# Exploring a nanobody interface with elongation factor 1-beta

Our target is elongation factor 1-beta from Candidatus Micrarchaeota.

Target sequence: MSDEYNVAAQVKIYVDDPASLPSVKAGIEKVTKVQKFWEEDLGFGIKVLKANLLLKDSEGGMDKIEQNIREVKGVSEFEVESVTRLV

Starting nanobody, numbered sequentially along the chain: QVQLVESGGGSVQAGGSLRLSCAASGQTLSTMIVGWFRQAPGKEREGVAALIARRDFKYYADSVKGRFTVSLDNAKNTVYLQMNSLKPEDTALYYCAAKRYDSSDESEGGDIDYWGQGTQVTVSA

Here is the predicted structure of the unmutated complex.
């Protein structure tokens, strides 16, 4: 059986408070399939959460997931770094 | 290369306000992470406020939230720090700083690419 996930996205998720990262990660996992999370230090005290996401091309793919992620409590901003269609 | 020049520091009584300016040359700040650090005598340098203009994102240290506002004037390539309701604890040397936005893969511990020379802010009780 082929995997129905056919789009990969790399994203940055900006959070208001680094102490909320565990709950933000959990909230994101509820609305999308996450391959990996990691954190990046941007300086100034800013930490960003980065993720590799797996999406389905059907039904508004990235647009729907962006909307859902922006609604997760603690998410300040969301940025798509790349979108790649899987074979 | 980017050169950063601060101005607007000075002495003020507690409860007062100051506005710091940082004019940049060499590259537009709107493509960078730009903001302010401070260092009080005997303390470690700390980030105070920063912005990422392309993401409409601003960061403030807990100690200054609600009192300080960072902003960027793209036409003047100048970042500002409006400091209101100043306290003696805000006394420090304030540095403008900038980090390249799109070159994040080699940063060791969130390195800052460009620093100003600093401007002194002194708040009397």
């Amino acid at each position: 059986m082929s995997d129905e996930y056919n789009v990969a996205a790399q994203v940055k998720i900006y959070v208001d408070d680094p102490a909320s990262l565990p709950s933000v990660k959990a909230g994101i996992e509820k609305v999308t399939k996450v391959q990996k999370f990691w954190e990046e230090d941007l300086g100034f005290g800013i930490k960003v959460l980065k993720a590799n996401l797996l999406l389905k091309d059907s039904e508004g793919g990235m647009d729907k997931i962006e909307q859902n992620i922006r609604e997760v409590k603690g998410v300040s901003e969301f940025e798509v770094e790349s979108v790649t269609r899987l074979v | 290369q980017v050169q950063l020049v601060e101005s607007g520091g000075g002495s003020v009584q507690a409860g007062g306000s100051l506005r710091l300016s940082c004019a940049a040359s060499g590259q537009t700040l709107s493509t960078m992470i730009v903001g302010w650090f401070r260092q009080a005598p005997g303390k470690e340098r700390e980030g105070v406020a920063a912005l990422i203009a392309r993401r409409d994102f601003k960061y403030y240290a807990d100690s200054v939230k609600g009192r300080f506002t960072v902003s960027l004037d793209n036409a003047k390539n100048t970042v500002y720090l409006q400091m209101n309701s100043l306290k003696p604890e805000d006394t420090a040397l304030y540095y403008c700083a900038a980090k390249r936005y799109d070159s994040s893969d080699e940063s060791e511990g969130g390195d800052i690419d460009y620093w100003g020379q600093g401007t002194q802010v002194t708040v009397s009780a």

None of these binders has been made or tested, so every structure and outcome here is a prediction.

## 1. Positions 33, 35 and 110

We begin with I to F at position 33, G to S at position 35 and G to I at position 110. This mutant scores far below the starting design. Originally, I33 in the binder's CDR1 rests against target L42 and F44, while both glycines just graze the target. Every replacement adds bulk, so crowding is plausible, but the mutant has no reliable pose to inspect. We keep the starting design.

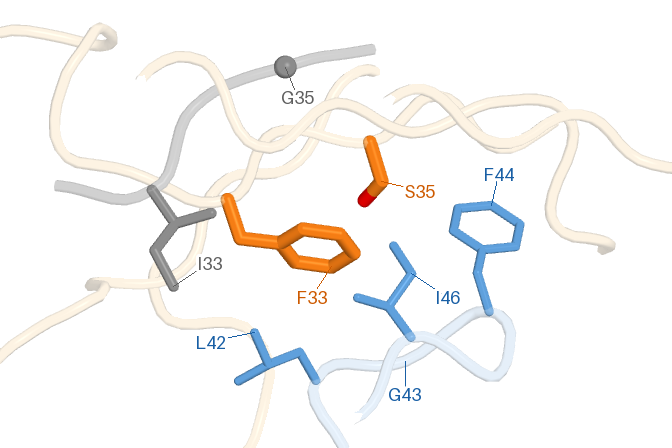
I to F at position 33 and G to S at position 35, with old side chains gray, new ones orange and target L42, G43, F44 and I46 blue. These views use one predicted model apiece and draw its polar contacts as dashes; a bond that most other predictions lack is treated as absent in the text.

## 2. Positions 33, 50 and 57

Next come I to M at position 33, A to G at position 50 and F to I at position 57. The modelled interface deteriorates. In the starting CDR2, A50 meets target F44, and F57 lies against target Y14, I46 and S76. Losing a methyl group and a ring could loosen that packing, though the new pose is uncertain and we cannot separate the replacements.

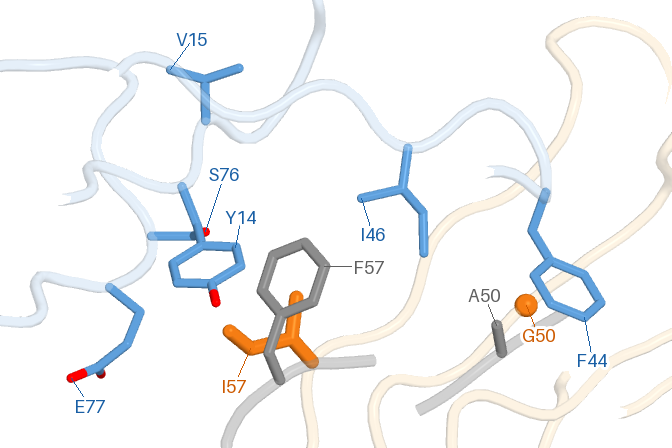
F to I at position 57 and A to G at position 50, near target Y14, F44, I46 and S76.

## 3. Positions 33, 50 and 59

Now take I to N at position 33, A to N at position 50 and Y to I at position 59. The result scores far below the start. All three original residues touch target F44, and binder Y59 also covers target G45 and I46. No dependable pose emerges, but polar amides are probably poor partners for this oily patch.

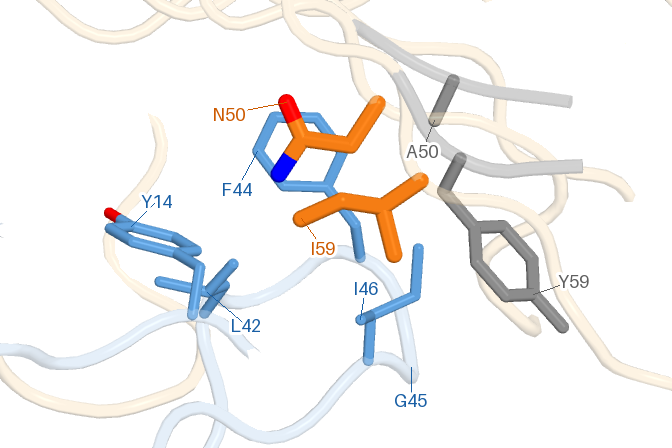
Y to I at position 59 and A to N at position 50, near target F44, G45 and I46.

## 4. Position 101

With Y to F at position 101, the modelled interface is essentially unchanged. This CDR3 tyrosine hydrogen-bonds to target Y14 and E79, whereas phenylalanine, lacking the hydroxyl, only brushes target Y14 and L42. Binder R55 also loses its packing against target E79. Those hydrogen bonds apparently add little here, and we stay with tyrosine.

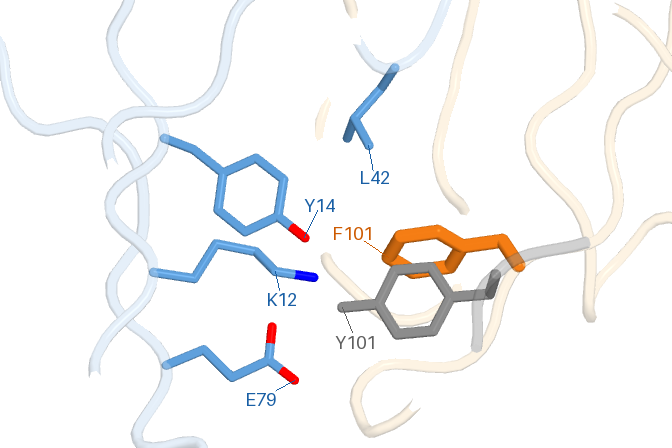
Y to F at position 101, beside target K12, Y14, L42 and E79.

## 5. Positions 50, 101 and 112

This mutant combines A to L at position 50, Y to L at position 101 and I to S at position 112, and it scores far below the start. Binder A50 and I112 both border target F44. Enlarging one may crowd the ring, while making the other small and polar may uncover it. Without a trustworthy pose, that remains conjecture.

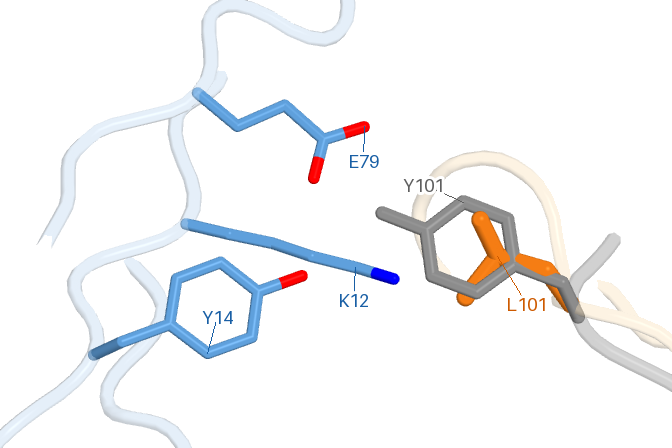
Y to L at position 101, overlaid on the earlier pose with target K12, Y14 and E79.

## 6. Position 33

What about I to M at position 33 alone? The modelled interface deteriorates. Isoleucine sits against target L42 and F44, but with methionine the binder cannot be placed with confidence. Both are hydrophobic, so the compact, branched shape may be what matters.

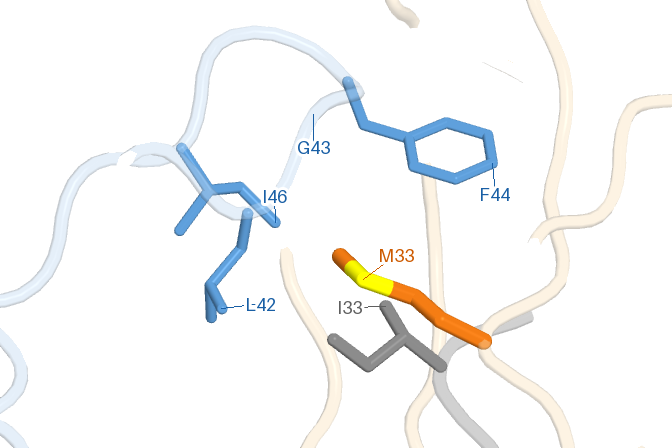
I to M at position 33, beside target L42, G43, F44 and I46.

## 7. Positions 59, 101 and 109

Here we have Y to N at position 59, Y to E at position 101 and G to V at position 109. Together they score below the start. The pose is unresolved, so consider the old contacts. We remove a ring from target F44, G45 and I46, put an acid near target E79, and add bulk by target D41. Any of these could contribute.

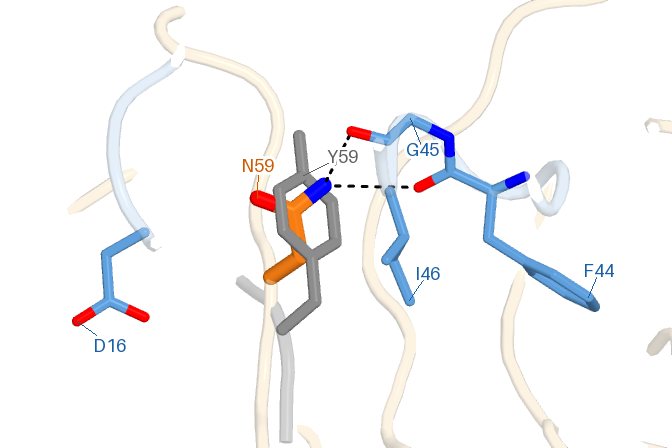
Y to N at position 59, near target D16, F44, G45 and I46.

## 8. Position 55

With R to I at position 55, the modelled interface improves greatly. The CDR2 arginine lies against target Y14, E77 and E79, forming a salt bridge with the last. Isoleucine gives up that bridge but still touches target Y14 and E79, and binder F57 now also reaches target V15 and E77.

A compact hydrophobic side chain may let the loop settle more snugly, even though binder R54 approaches the similarly positive target K12. This becomes the best design so far.

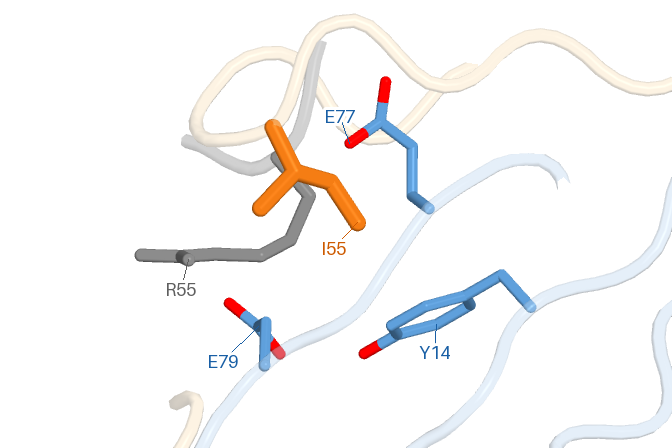
R to I at position 55, beside target Y14, E77 and E79.

## 9. Position 33

On that background, I to V at position 33 scores about level with the best design so far. Valine keeps the contact with target F44 and loses the one with target L42. Recalling methionine, we might infer that a branched side chain against the ring matters more than reach. Isoleucine stays.

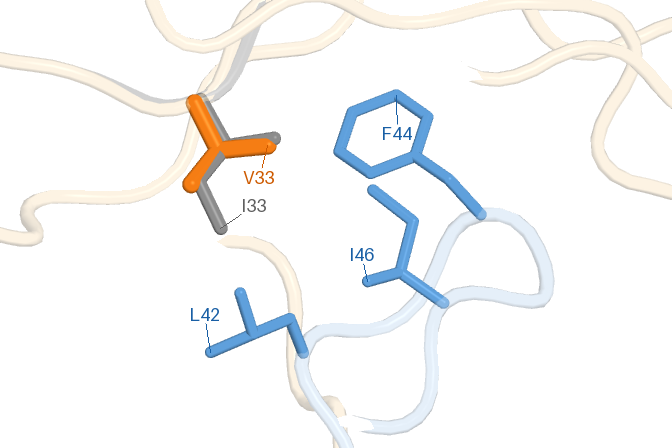
I to V at position 33, near target L42, F44 and I46.

## 10. Positions 34, 55 and 103

Next are V to A at position 34, I to V at position 55 and S to E at position 103. This mutant scores above the best design so far. Valine retains the contacts with target Y14 and E79. Before and after, position 34 only skims target F44, and position 103 skims target K12, E79 and E81. The contacts do not explain the gain, and all three replacements carry forward together.

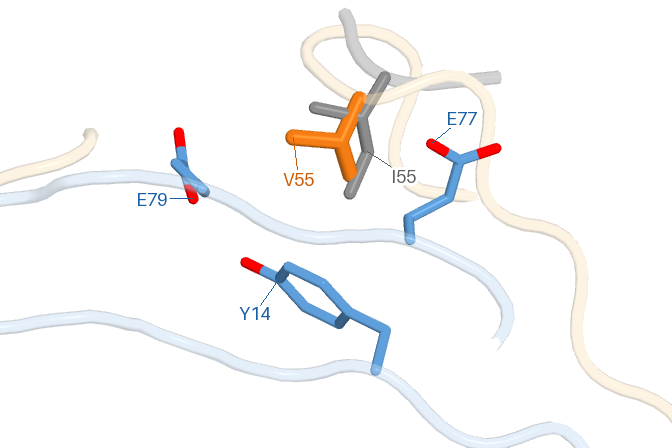
I to V at position 55, beside target Y14, E77 and E79.

## 11. Positions 35, 56 and 57

Consider G to S at position 35, D to E at position 56 and F to N at position 57. The modelled interface deteriorates sharply. Binder F57 spans target Y14, V15, I46, S76 and E77; asparagine instead hydrogen-bonds to target S76 and the V15 backbone. The new serine meets target F44, and the glutamate finds no lasting partner.

The pose shifts, with binder A50 and Y59 leaving target F44. The new hydrogen bonds seem unable to repay the lost packing.

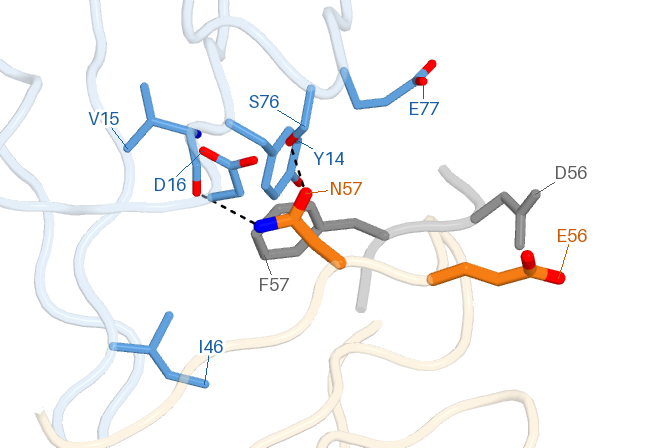
F to N at position 57 and D to E at position 56, near target Y14, V15, I46, S76 and E77.

## 12. Positions 33, 34 and 57

The mutant with I to V at position 33, A to W at position 34 and F to W at position 57 scores far below the best design so far. Contacts at positions 33 and 34 persist, but binder W57 retains only target Y14 and I46, and binder Y59 loses target F44 and G45. New contacts, including a salt bridge from binder E103 to target K12, do not compensate. Since valine alone was tolerated earlier, suspicion falls on one or both bulky tryptophans.

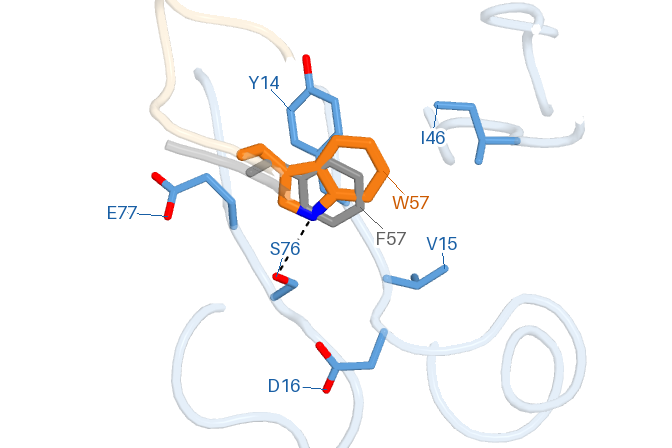
F to W at position 57, near target Y14, V15, I46, S76 and E77.

## 13. Positions 35, 59 and 109

Now we take G to R at position 35, Y to K at position 59 and G to P at position 109. The modelled interface deteriorates severely, leaving no credible pose. Binder Y59 ordinarily covers target F44, G45 and I46 and hydrogen-bonds to the G45 backbone. Two long, charged side chains probably suit this patch badly, and proline may constrain CDR3 near target D41 and L42.

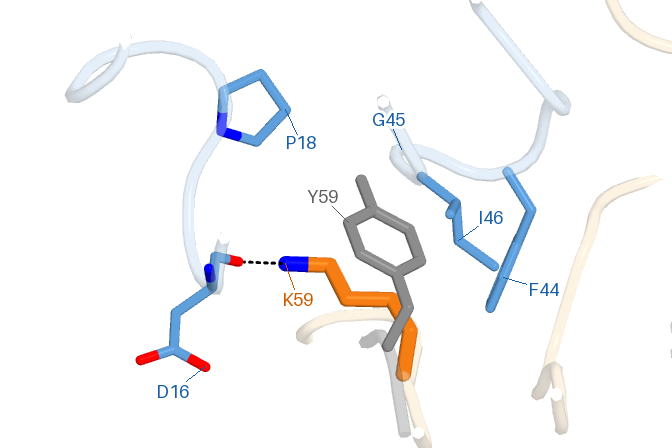
Y to K at position 59, near target D16, P18, F44, G45 and I46.

## 14. Position 58

After K to Y at position 58, the modelled interface holds about steady. Lysine makes only glancing contact with target D16, and tyrosine has no consistent partner. This position seems peripheral despite its well-connected neighbours, and we keep lysine.

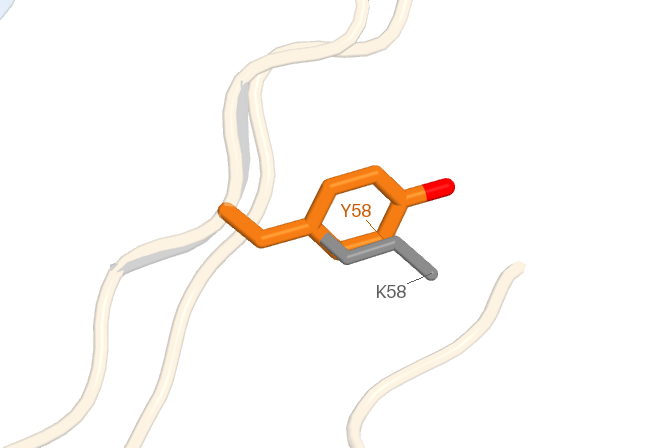
K to Y at position 58, with no target residue near enough to draw.

## 15. Position 97

A single replacement, A to L at position 97, scores far below the best design so far. Either residue touches target F44, but with leucine, binder I112 loses that ring. Hydrogen bonds from binder Y59 and S107 to the target backbone at G45 and D41 also disappear. The extra bulk seems to push the neighbouring contacts apart.

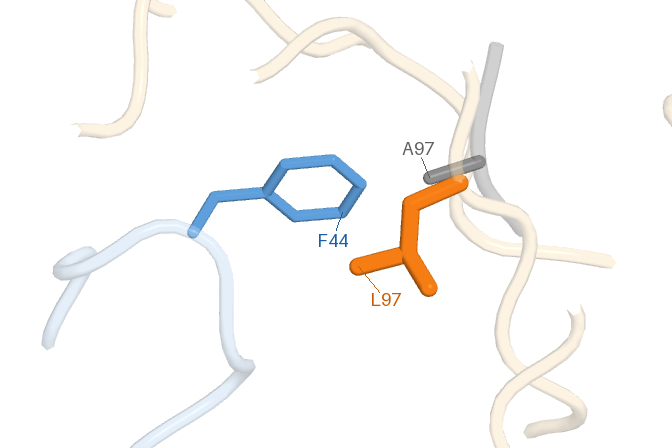
A to L at position 97, beside target F44.

## 16. Positions 50, 56 and 59

What happens with A to R at position 50, D to G at position 56 and Y to G at position 59? The modelled interface deteriorates markedly. Arginine keeps alanine's contact with target F44, adds a hydrogen bond to its backbone and reaches target I46. Position 56 remains marginal, but glycine at 59 loses the tyrosine's contacts, and binder F57 leaves target V15. The lost packing may outweigh the gains, though arginine itself could also be costly.

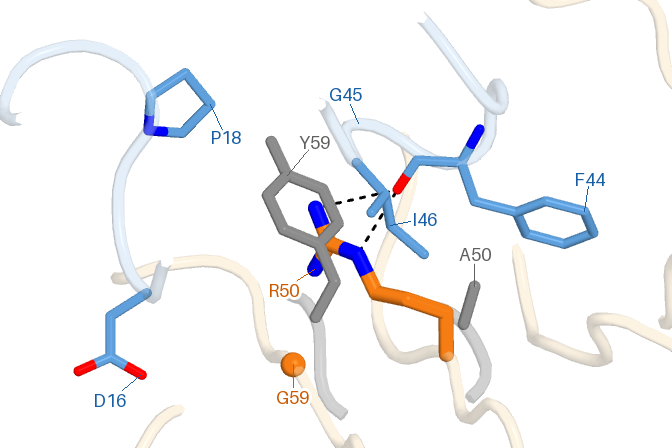
Y to G at position 59 and A to R at position 50, near target F44, G45 and I46.

## 17. Position 35

Take G to V at position 35. It scores far below the best design so far. Glycine hardly meets target F44, while valine presses directly against it. Meanwhile, binder I33 and A50 lose that ring and binder F57 loses target I46, although binder Y101 gains a hydrogen bond to target E40. Glycine's contribution is probably the space it leaves.

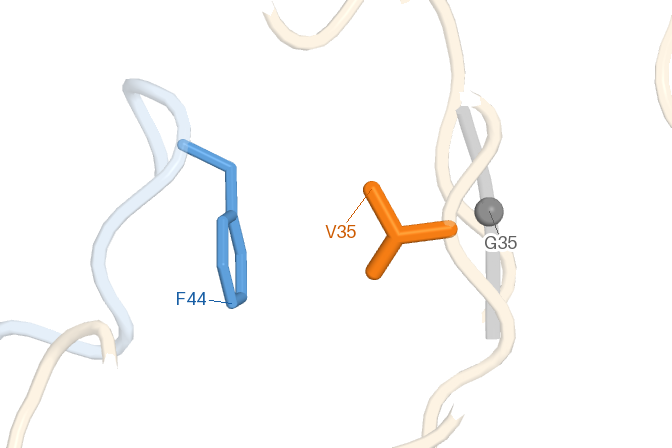
G to V at position 35, beside target F44.

## 18. Positions 54, 55 and 97

With R to W at position 54, V to D at position 55 and A to Y at position 97, the modelled interface deteriorates greatly. Lacking a reliable pose, we reason from the old one. Tryptophan removes a salt bridge with target E79, aspartate brings negative charge beside that same acid, and tyrosine may crowd target F44, as leucine seems to.

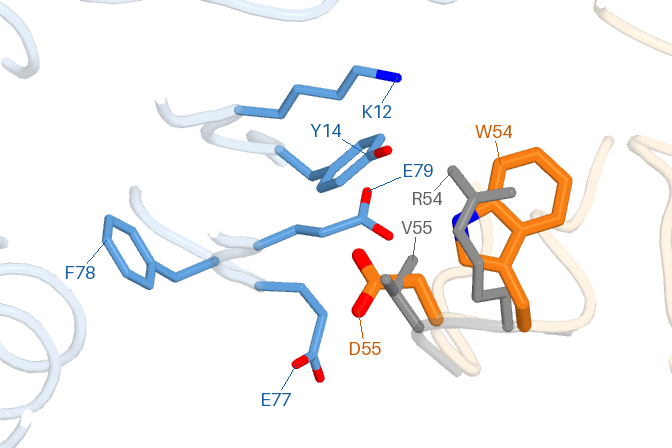
R to W at position 54 and V to D at position 55, overlaid on the earlier pose with target K12, Y14, E77, F78 and E79.

## What this target wants from a binder

The best design overall is mutant 10, which scores far above the start. It carries V to A at position 34, R to V at position 55 by way of isoleucine, and S to E at position 103.

Final sequence: QVQLVESGGGSVQAGGSLRLSCAASGQTLSTMIAGWFRQAPGKEREGVAALIARVDFKYYADSVKGRFTVSLDNAKNTVYLQMNSLKPEDTALYYCAAKRYDESDESEGGDIDYWGQGTQVTVSA

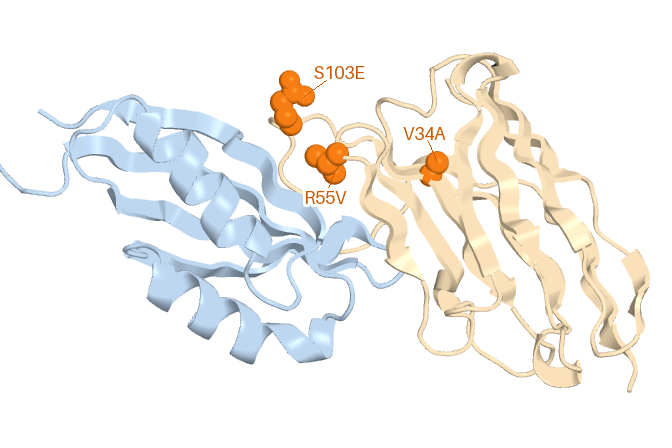
The final complex, with the target pale blue, the binder pale orange and side chains that differ from the start as orange spheres.

The predictions favor a hydrophobic pocket with room for target F44, lined by binder I33, F37, A50, Y59, A97 and I112. They prefer isoleucine or valine at 33, glycine at 35 and alanine at 97.

Around target Y14, they favor a compact hydrophobic residue at binder position 55, even at the cost of a salt bridge. They also support keeping binder F57 and Y59 for their broad aromatic contacts, although that evidence comes from combined replacements. Binder position 58 and the hydroxyl of Y101 appear less important.

What they suggest avoiding is extra bulk or polar groups in the pocket, and trading aromatic packing for hydrogen bonds. In these models, a new contact is worth little if it displaces the ones around it.